User: The target is the DUF309 domain-containing protein from Candidatus Kryptonia.

Target sequence: MSIDRFLKGVQEFNSELFFECHDTLEEIWNEERNPEIKKFYHGLIHIAVGFYHLTNLNFRGATSQLKKAIAKLNDYPEIYMNVKLSELLSEVKLWLEKIENTPPNENFNFENLPKIKLVDKNENR

Starting minibinder: NLFYETPEQRARDGLEMVRHRLRRRGEPENPSLAEATEIINHYYRLLGEPPVTEAEAAALEEILRAQ

Structure prediction before any mutation:
């Protein structure tokens, strides 16, 4: 499958283009036939949509999707498909806690949204 | 509103995803009820959410009519 499309999805996520990221990942997910890898992409789709909802002030949608992401990805290795996955999941869990601890009538702080980090040094593509 | 949503809020959230999709594709952001429902159910299926309920469809129709 196209590593360039996955890298595009990562770049979209890291630019806070979360809806675009999920669209790109959905294309990859649809074509993936390996169940383990397909589930991994599905988990990343849940993360992207979770933060899409969050930035649109849909806190219930964000919570629902981020919990589904954790459920799908919790048993994956620390690094999977060159993604520093446990680091990402730790950030997702912290954001979920932040959402749950913020009263509905207060300003929500959107600084330092998560980044997907890769271990692959070859970024010339 | 972190724990439970009403059909009205769920319909608003779904419609926002529909409009974002239409905007990204350069399409008019004035879907019919049927078009909106089909797109929302596509996303709900992908995202592990239950399909549009009758109450949500009624709320969605009201929101679209107010546009």
């Amino acid at each position: 499958m196209s590593i360039d499309r996955f890298l595009k999805g990562v770049q979209e996520f890291n630019s806070e283009l979360f809806f675009e990221c999920h669209d790109t990942l959905e294309e990859i997910w649809n074509e993936e036939r390996n169940p383990e890898i397909k589930k991994f992409y599905h988990g990343l789709i849940h993360i992207a949509v979770g933060f899409y909802h969050l930035t649109n002030l849909n806190f219930r949608g964000a919570t629902s999707q981020l919990k589904k992401a954790i459920a799908k990805l919790n048993d994956y290795p620390e690094i999977y498909m060159n993604v520093k996955l446990s680091e990402l999941l730790s950030e997702v869990k912290l954001w979920l806690e932040k959402i749950e601890n913020t009263p509905p009538n207060e300003n929500f702080n959107f600084e330092n949204l998560p980044k997907i980090k890769l271990v692959d040094k070859n970024e010339n593509r | 509103n972190l724990f439970y949503e009403t059909p009205e809020q769920r319909a608003r959230d779904g419609l926002e995803m529909v409009r974002h999709r239409l905007r990204r594709r350069g399409e008019p952001e004035n879907p019919s009820l049927a078009e909106a429902t089909e797109i929302i159910n596509h996303y709900y299926r992908l995202l592990g959410e239950p399909p549009v309920t009758e109450a949500e469809a009624a709320a969605l129709e009201e929101i679209l009519r107010a546009q």

All structures here are modeled, so every effect on binding is a prediction, not a measurement.

With His20Tyr, does the binder become less sticky toward the target?

Advisor: Yes, it is predicted to be far less sticky. The binder's His20, in helix 1, rests against target Phe19 and Tyr52, while tyrosine keeps only Phe19. The larger ring may fit this spot poorly. The starting design remains the running best.

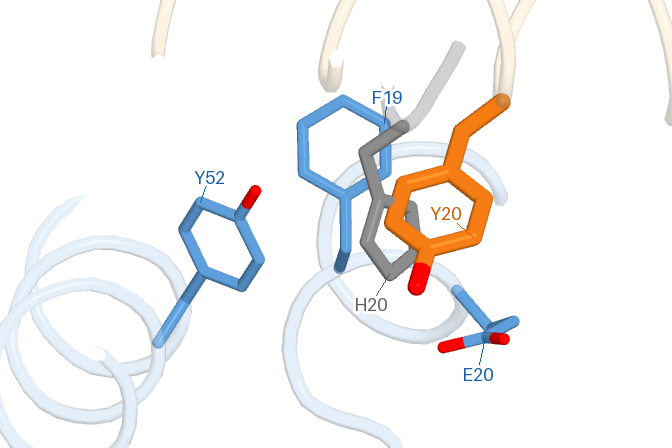
His20Tyr, with the old side chain gray, the new one orange, and target Phe19, Glu20 and Tyr52 blue. Throughout, dashed lines are the polar contacts of just the one model drawn; the description keeps to bonds found in a majority of the models.

User: Is Leu47Gly worth pursuing for binding?

Advisor: No, predicted binding is far worse. Leu47, in binder helix 2, nestles against target Val49 and Gln65, and its backbone hydrogen-bonds to Gln65. With glycine, the binder cannot be placed reliably. Removing the side chain probably costs hydrophobic packing and may loosen the helix.

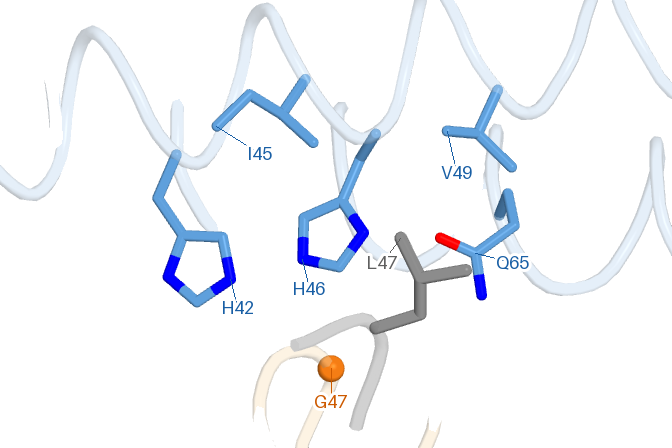
Leu47Gly laid onto the earlier design's pose, with target His42, Ile45, His46, Val49 and Gln65.

User: Does Arg24His compromise binding relative to the running best?

Advisor: No, it roughly matches it in the predictions. Arg24, in binder helix 1, touches target Glu20 and Asp23 and forms a salt bridge with Asp23. Histidine keeps only Glu20, while binder Phe3 gains contact with target Pro104. The bridge may be dispensable, or its loss offset. Arg24 stays.

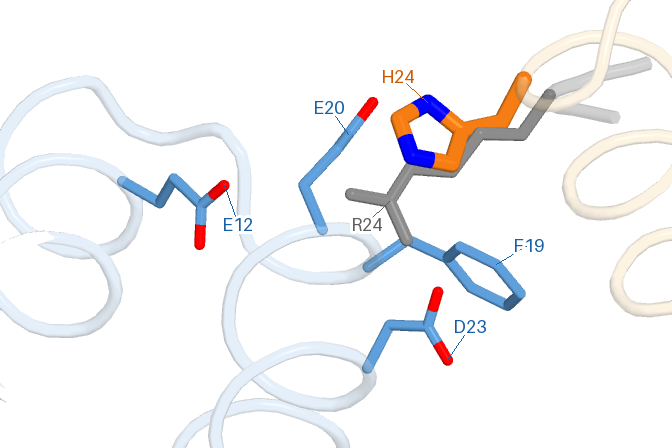
Arg24His with target Glu12, Phe19, Glu20 and Asp23.

User: Does Arg21Phe make the binder less sticky?

Advisor: No, it is expected to be about equally sticky. Arg21, in binder helix 1, lies against target Phe19, which phenylalanine only grazes. The aromatic rings make no close pairing, and the mutation is not kept.

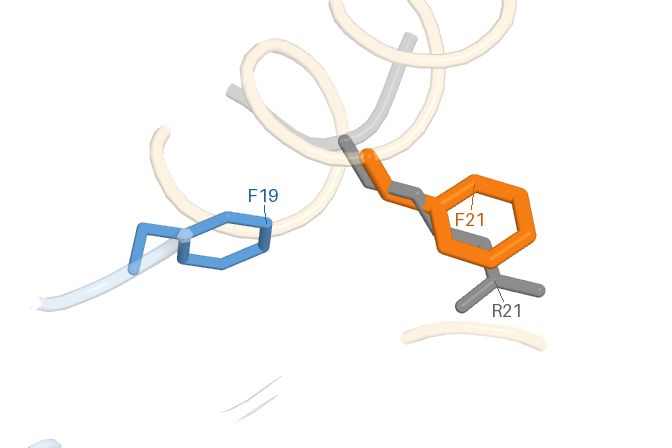
Arg21Phe beside target Phe19.

User: Is the Glu5Phe design worth pursuing?

Advisor: Not for binding, which is predicted to be essentially unchanged. Either side chain at this binder loop position leans on target Arg60, suggesting that a ring serves about as well as an acid there. Glu5 stays.

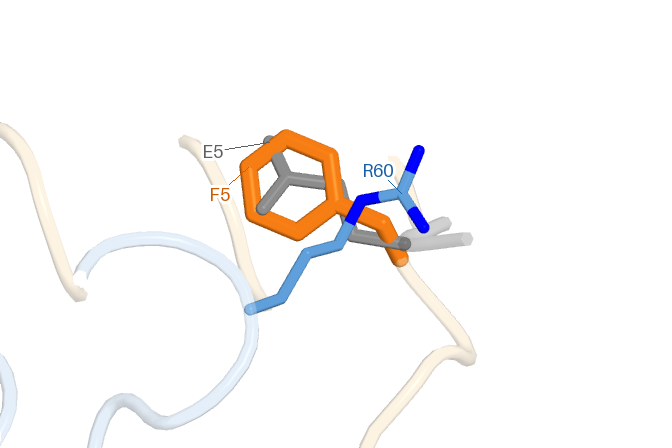
Glu5Phe beside target Arg60.

User: Does Phe3Tyr compromise binding?

Advisor: No, it is a predicted improvement. This binder loop residue only brushes target Arg60, with or without the added hydroxyl, so the contacts do not explain the gain. The design with Tyr3 becomes the running best.

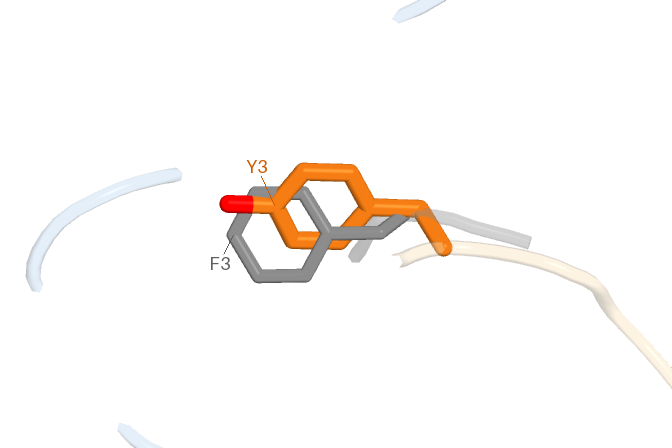
Phe3Tyr, with no target residue near enough to draw.

User: With Leu47Ala, does the binder become less sticky?

Advisor: Yes, far less sticky in the predictions. Binder Leu47 sits against target Val49 and Gln65, with a backbone hydrogen bond to the latter, but the alanine design has no dependable binding arrangement. Alanine favors helices, so the missing hydrophobic bulk is a likelier cause than backbone flexibility.

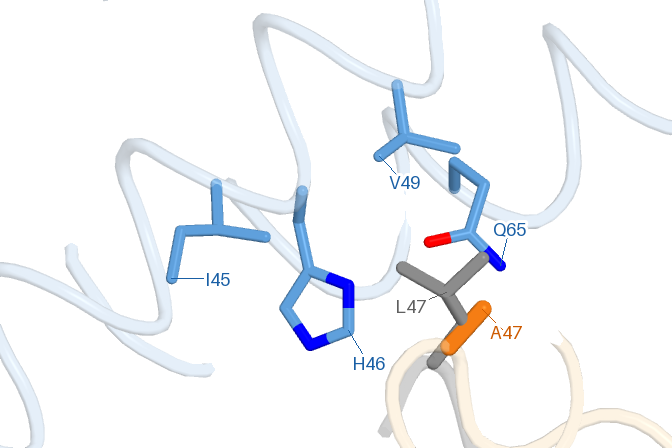
Leu47Ala with target Ile45, His46, Val49 and Gln65.

User: Is Glu49Arg worth pursuing for binding?

Advisor: No, it is predicted to bind much worse. Glu49, in a binder loop, hydrogen-bonds to target Ser64 and Gln65. With arginine, the binder's placement becomes uncertain. Putting a long, positive hydrogen-bond donor in place of an acceptor probably disrupts those bonds, and nearby target Lys68 may repel it.

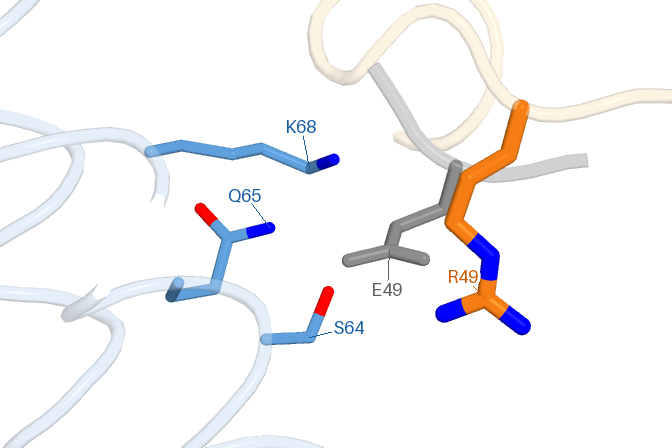
Glu49Arg laid onto the earlier design's pose, with target Ser64, Gln65 and Lys68.

User: Does Glu16Ala compromise binding relative to the running best?

Advisor: Yes, it compromises predicted binding. Glu16, in binder helix 1, skims target Tyr52 and Asn56, and alanine skims only Tyr52. Binder Tyr3 gains contact with target Ile99, yet the design falls behind. Reach toward Asn56 may matter, though such faint contacts are thin evidence.

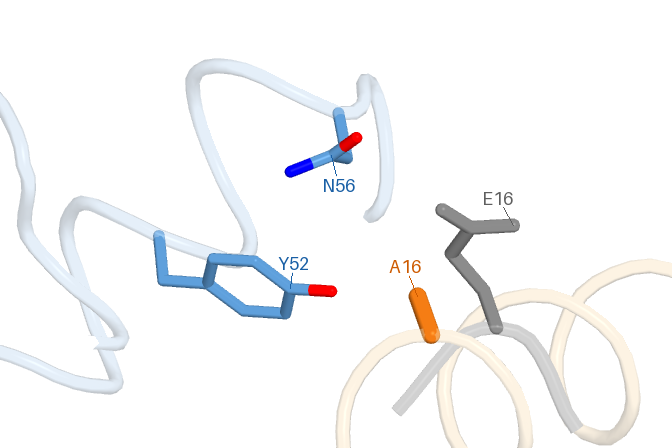
Glu16Ala with target Tyr52 and Asn56.

User: Does Asp13His leave the binder less sticky?

Advisor: No, it is predicted to become stickier. At this position in binder helix 1, both residues touch target Asn58 and hydrogen-bond to it. Elsewhere, binder His20 loses its packing against target Tyr52. A largely neutral ring may suit the spot better than a negative charge, but the contacts show no clear cause. His13 joins Tyr3 in the running best.

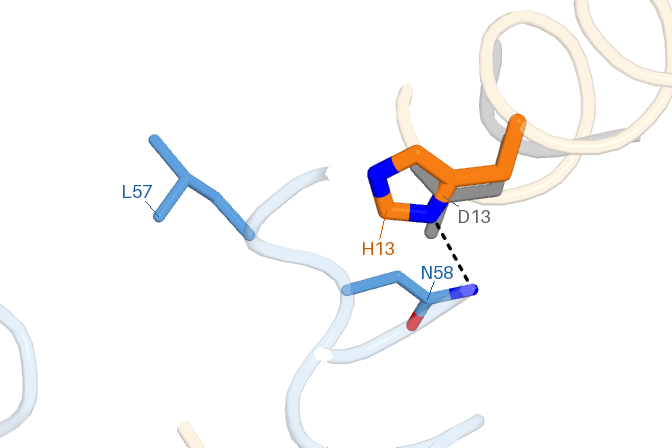
Asp13His with target Leu57 and Asn58.

User: Is Arg21Tyr worth pursuing?

Advisor: No, its computed binding is worse. Binder Arg21 rests on target Phe19, which tyrosine hardly reaches, while binder Tyr43 picks up target His22. Phenylalanine also gave up that packing in an earlier design, without a penalty, so the lost contact alone does not explain this result.

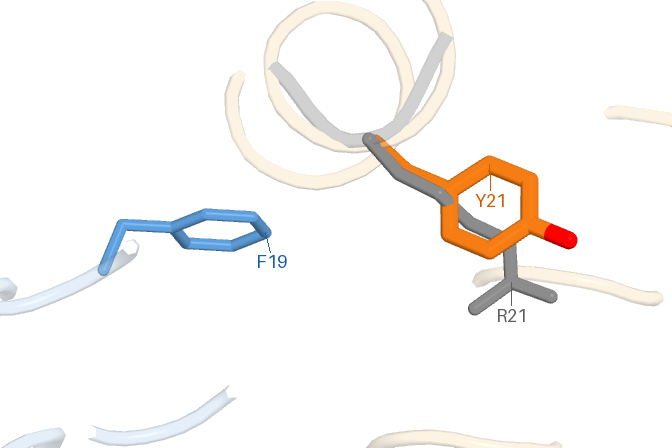
Arg21Tyr beside target Phe19.

User: Does Met17Phe compromise binding?

Advisor: Yes, modeled binding suffers. Met17, in binder helix 1, fits among target Phe19, Tyr52 and His53. Phenylalanine keeps these and adds target His22 and Val49. Binder His20 gains a hydrogen bond to target Tyr52, while binder Arg21 comes off target Phe19. Despite touching more, the rigid ring may fit less comfortably than flexible methionine.

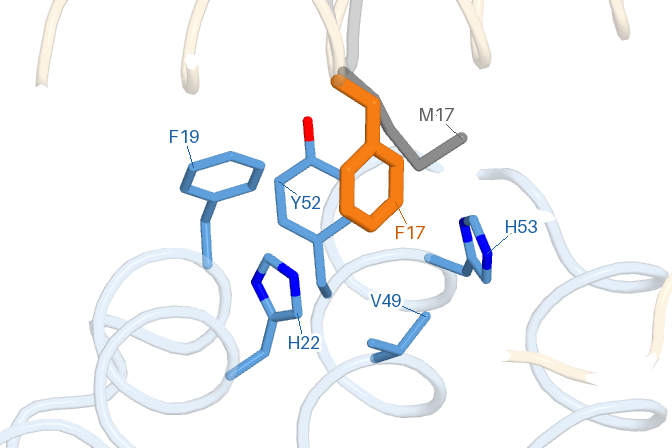
Met17Phe with target Phe19, His22, Val49, Tyr52 and His53.

User: With His20Val, is the binder less sticky?

Advisor: Yes, it is expected to be far less sticky. In the running best, binder His20 lies against target Phe19 and hydrogen-bonds to target Glu20. Valine keeps only the packing. Binder Arg21 also loses target Phe19, while binder Tyr43 gains target His22. Short, nonpolar valine probably lacks the reach and polarity this site favors.

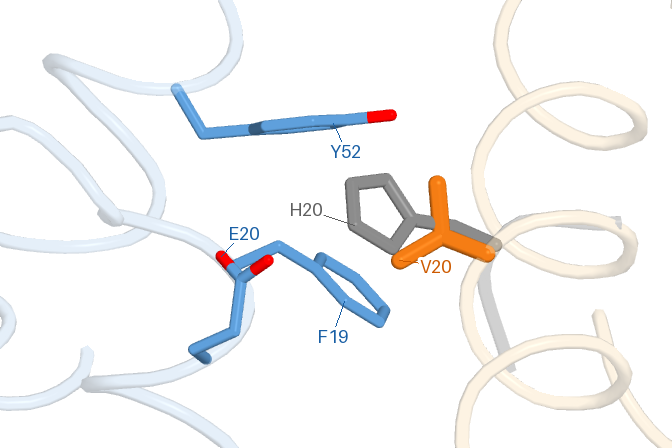
His20Val with target Phe19, Glu20 and Tyr52.

User: Is Leu47Ile worth pursuing for binding?

Advisor: No, it is predicted to bind worse. Isoleucine preserves leucine's contacts with target Val49 and Gln65, including the backbone hydrogen bond, but the surroundings shift. Binder Met17 loses target Tyr52, and binder Glu49 loses its hydrogen bond to target Gln65. In exchange, binder Arg21 forms a salt bridge with target Asp23, and binder Tyr43 touches target His22 and hydrogen-bonds to target His53. Branching nearer the backbone may seat the binder less favorably.

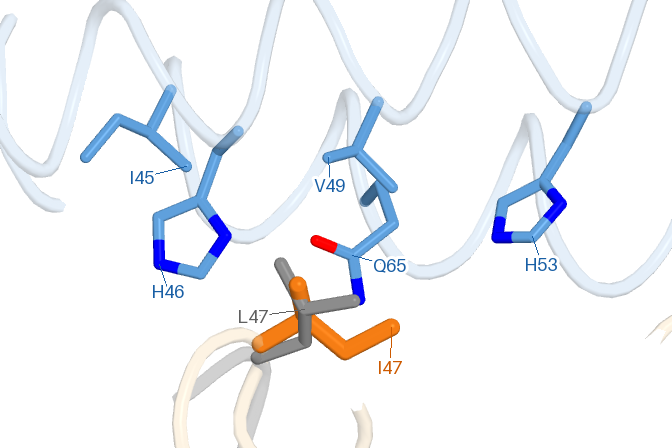
Leu47Ile with target Ile45, His46, Val49, His53 and Gln65.

User: Does the binder mutation His42Arg compromise binding?

Advisor: No, its predicted binding about matches the running best. Binder His42, in helix 2, hydrogen-bonds to target Glu26, and arginine makes a salt bridge there instead. Either partner seems to satisfy the acid, and histidine stays.

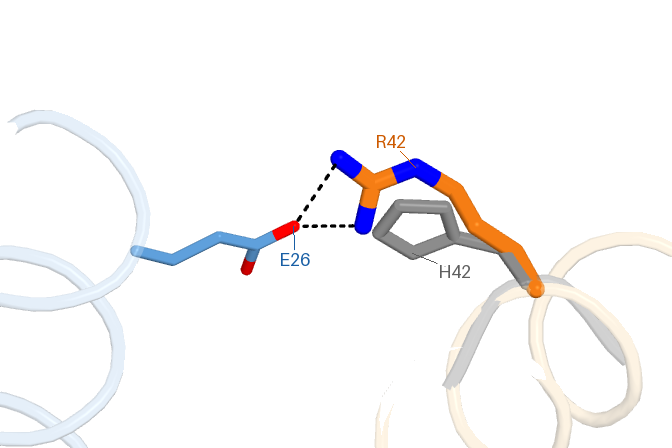
Binder His42Arg beside target Glu26.

User: Does His20Arg make the binder less sticky?

Advisor: No, it is modeled as about equally sticky. Arginine keeps histidine's contact with target Phe19 and trades the hydrogen bond to target Glu20 for packing against target Tyr52. Binder Arg25 gains a salt bridge to target Asp23, while binder Arg21 loses target Phe19. A flexible, polar side chain may adapt where tyrosine and valine cannot. His20 is retained.

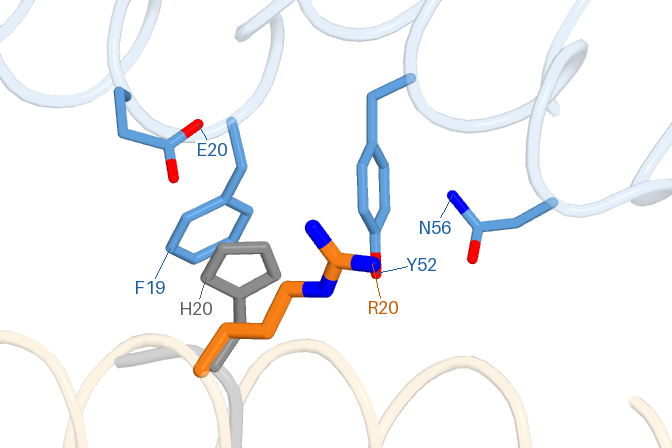
His20Arg with target Phe19, Glu20, Tyr52 and Asn56.

User: Is Leu46Ala worth pursuing?

Advisor: No, expected binding is far worse. Leu46, in binder helix 2, presses against target Glu26 and Trp29, and its backbone hydrogen-bonds to target His42. No trustworthy complex emerges with alanine, whose methyl group is probably too small to cover the tryptophan surface.

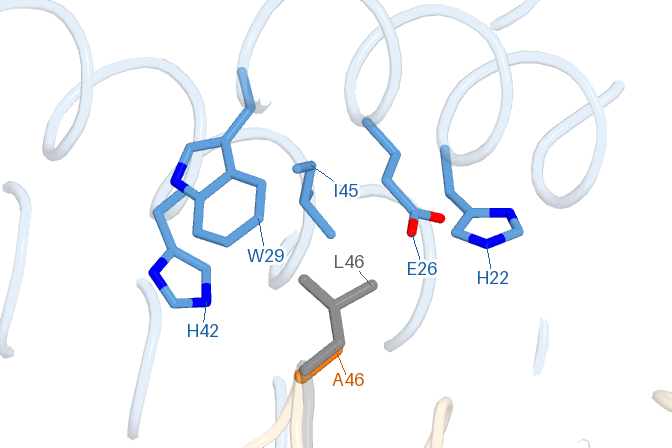
Leu46Ala laid onto the earlier design's pose, with target His22, Glu26, Trp29, His42 and Ile45.

User: Does Glu16Leu compromise binding relative to the running best?

Advisor: No, it improves predicted binding. Where binder Glu16 only grazes target Tyr52 and Asn56, leucine settles against Asn56, and binder His20 gains a hydrogen bond to target Tyr52. Since alanine fares worse than glutamate here, the gain probably reflects nonpolar bulk more than charge removal alone. Leu16 enters the running best.

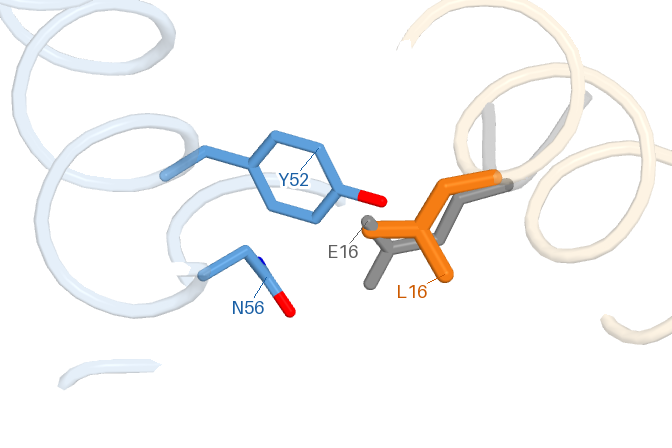
Glu16Leu with target Tyr52 and Asn56.

User: Which design is best overall?

Advisor: The design combining Phe3Tyr, Asp13His and Glu16Leu is predicted to bind far better than the start, and its interface is modeled with confidence.

Final sequence: NLYYETPEQRARHGLLMVRHRLRRRGEPENPSLAEATEIINHYYRLLGEPPVTEAEAAALEEILRAQ

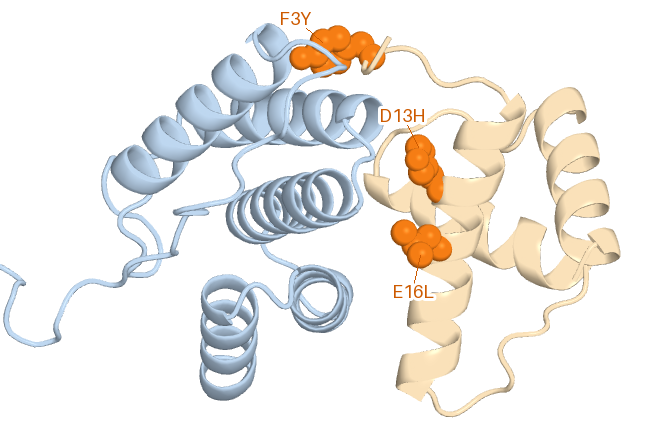
The final complex, with the target pale blue, the binder pale orange, and binder side chains Tyr3, His13 and Leu16 as orange spheres.

User: What does this target want from a binder?

Advisor: The predictions favor leucines at binder positions 46 and 47, the first against target Glu26, Trp29 and Ile45, the second against target Val49 and Gln65. Beside them they favor binder Glu49, which hydrogen-bonds to target Ser64 and Gln65 and, in the final design, forms a salt bridge with target Arg60.

Along binder helix 1, they favor flexible Met17 among the target's aromatic rings, histidine or arginine at position 20 against target Phe19, His13 at target Asn58, and Leu16 at target Asn56. Binder Tyr3, which ends up against target Ile99 and Glu100, is also preferred. Binder positions 5, 24 and 42 tolerate the replacements tried, and position 21 tolerates phenylalanine.

The largest predicted losses come from shrinking binder Leu46 or Leu47, putting arginine at 49, or putting tyrosine or valine at 20, so these are the first changes to avoid. The predictions also disfavor Ile47, Phe17, Tyr21 and Ala16 in the binder, even where they bring new contacts.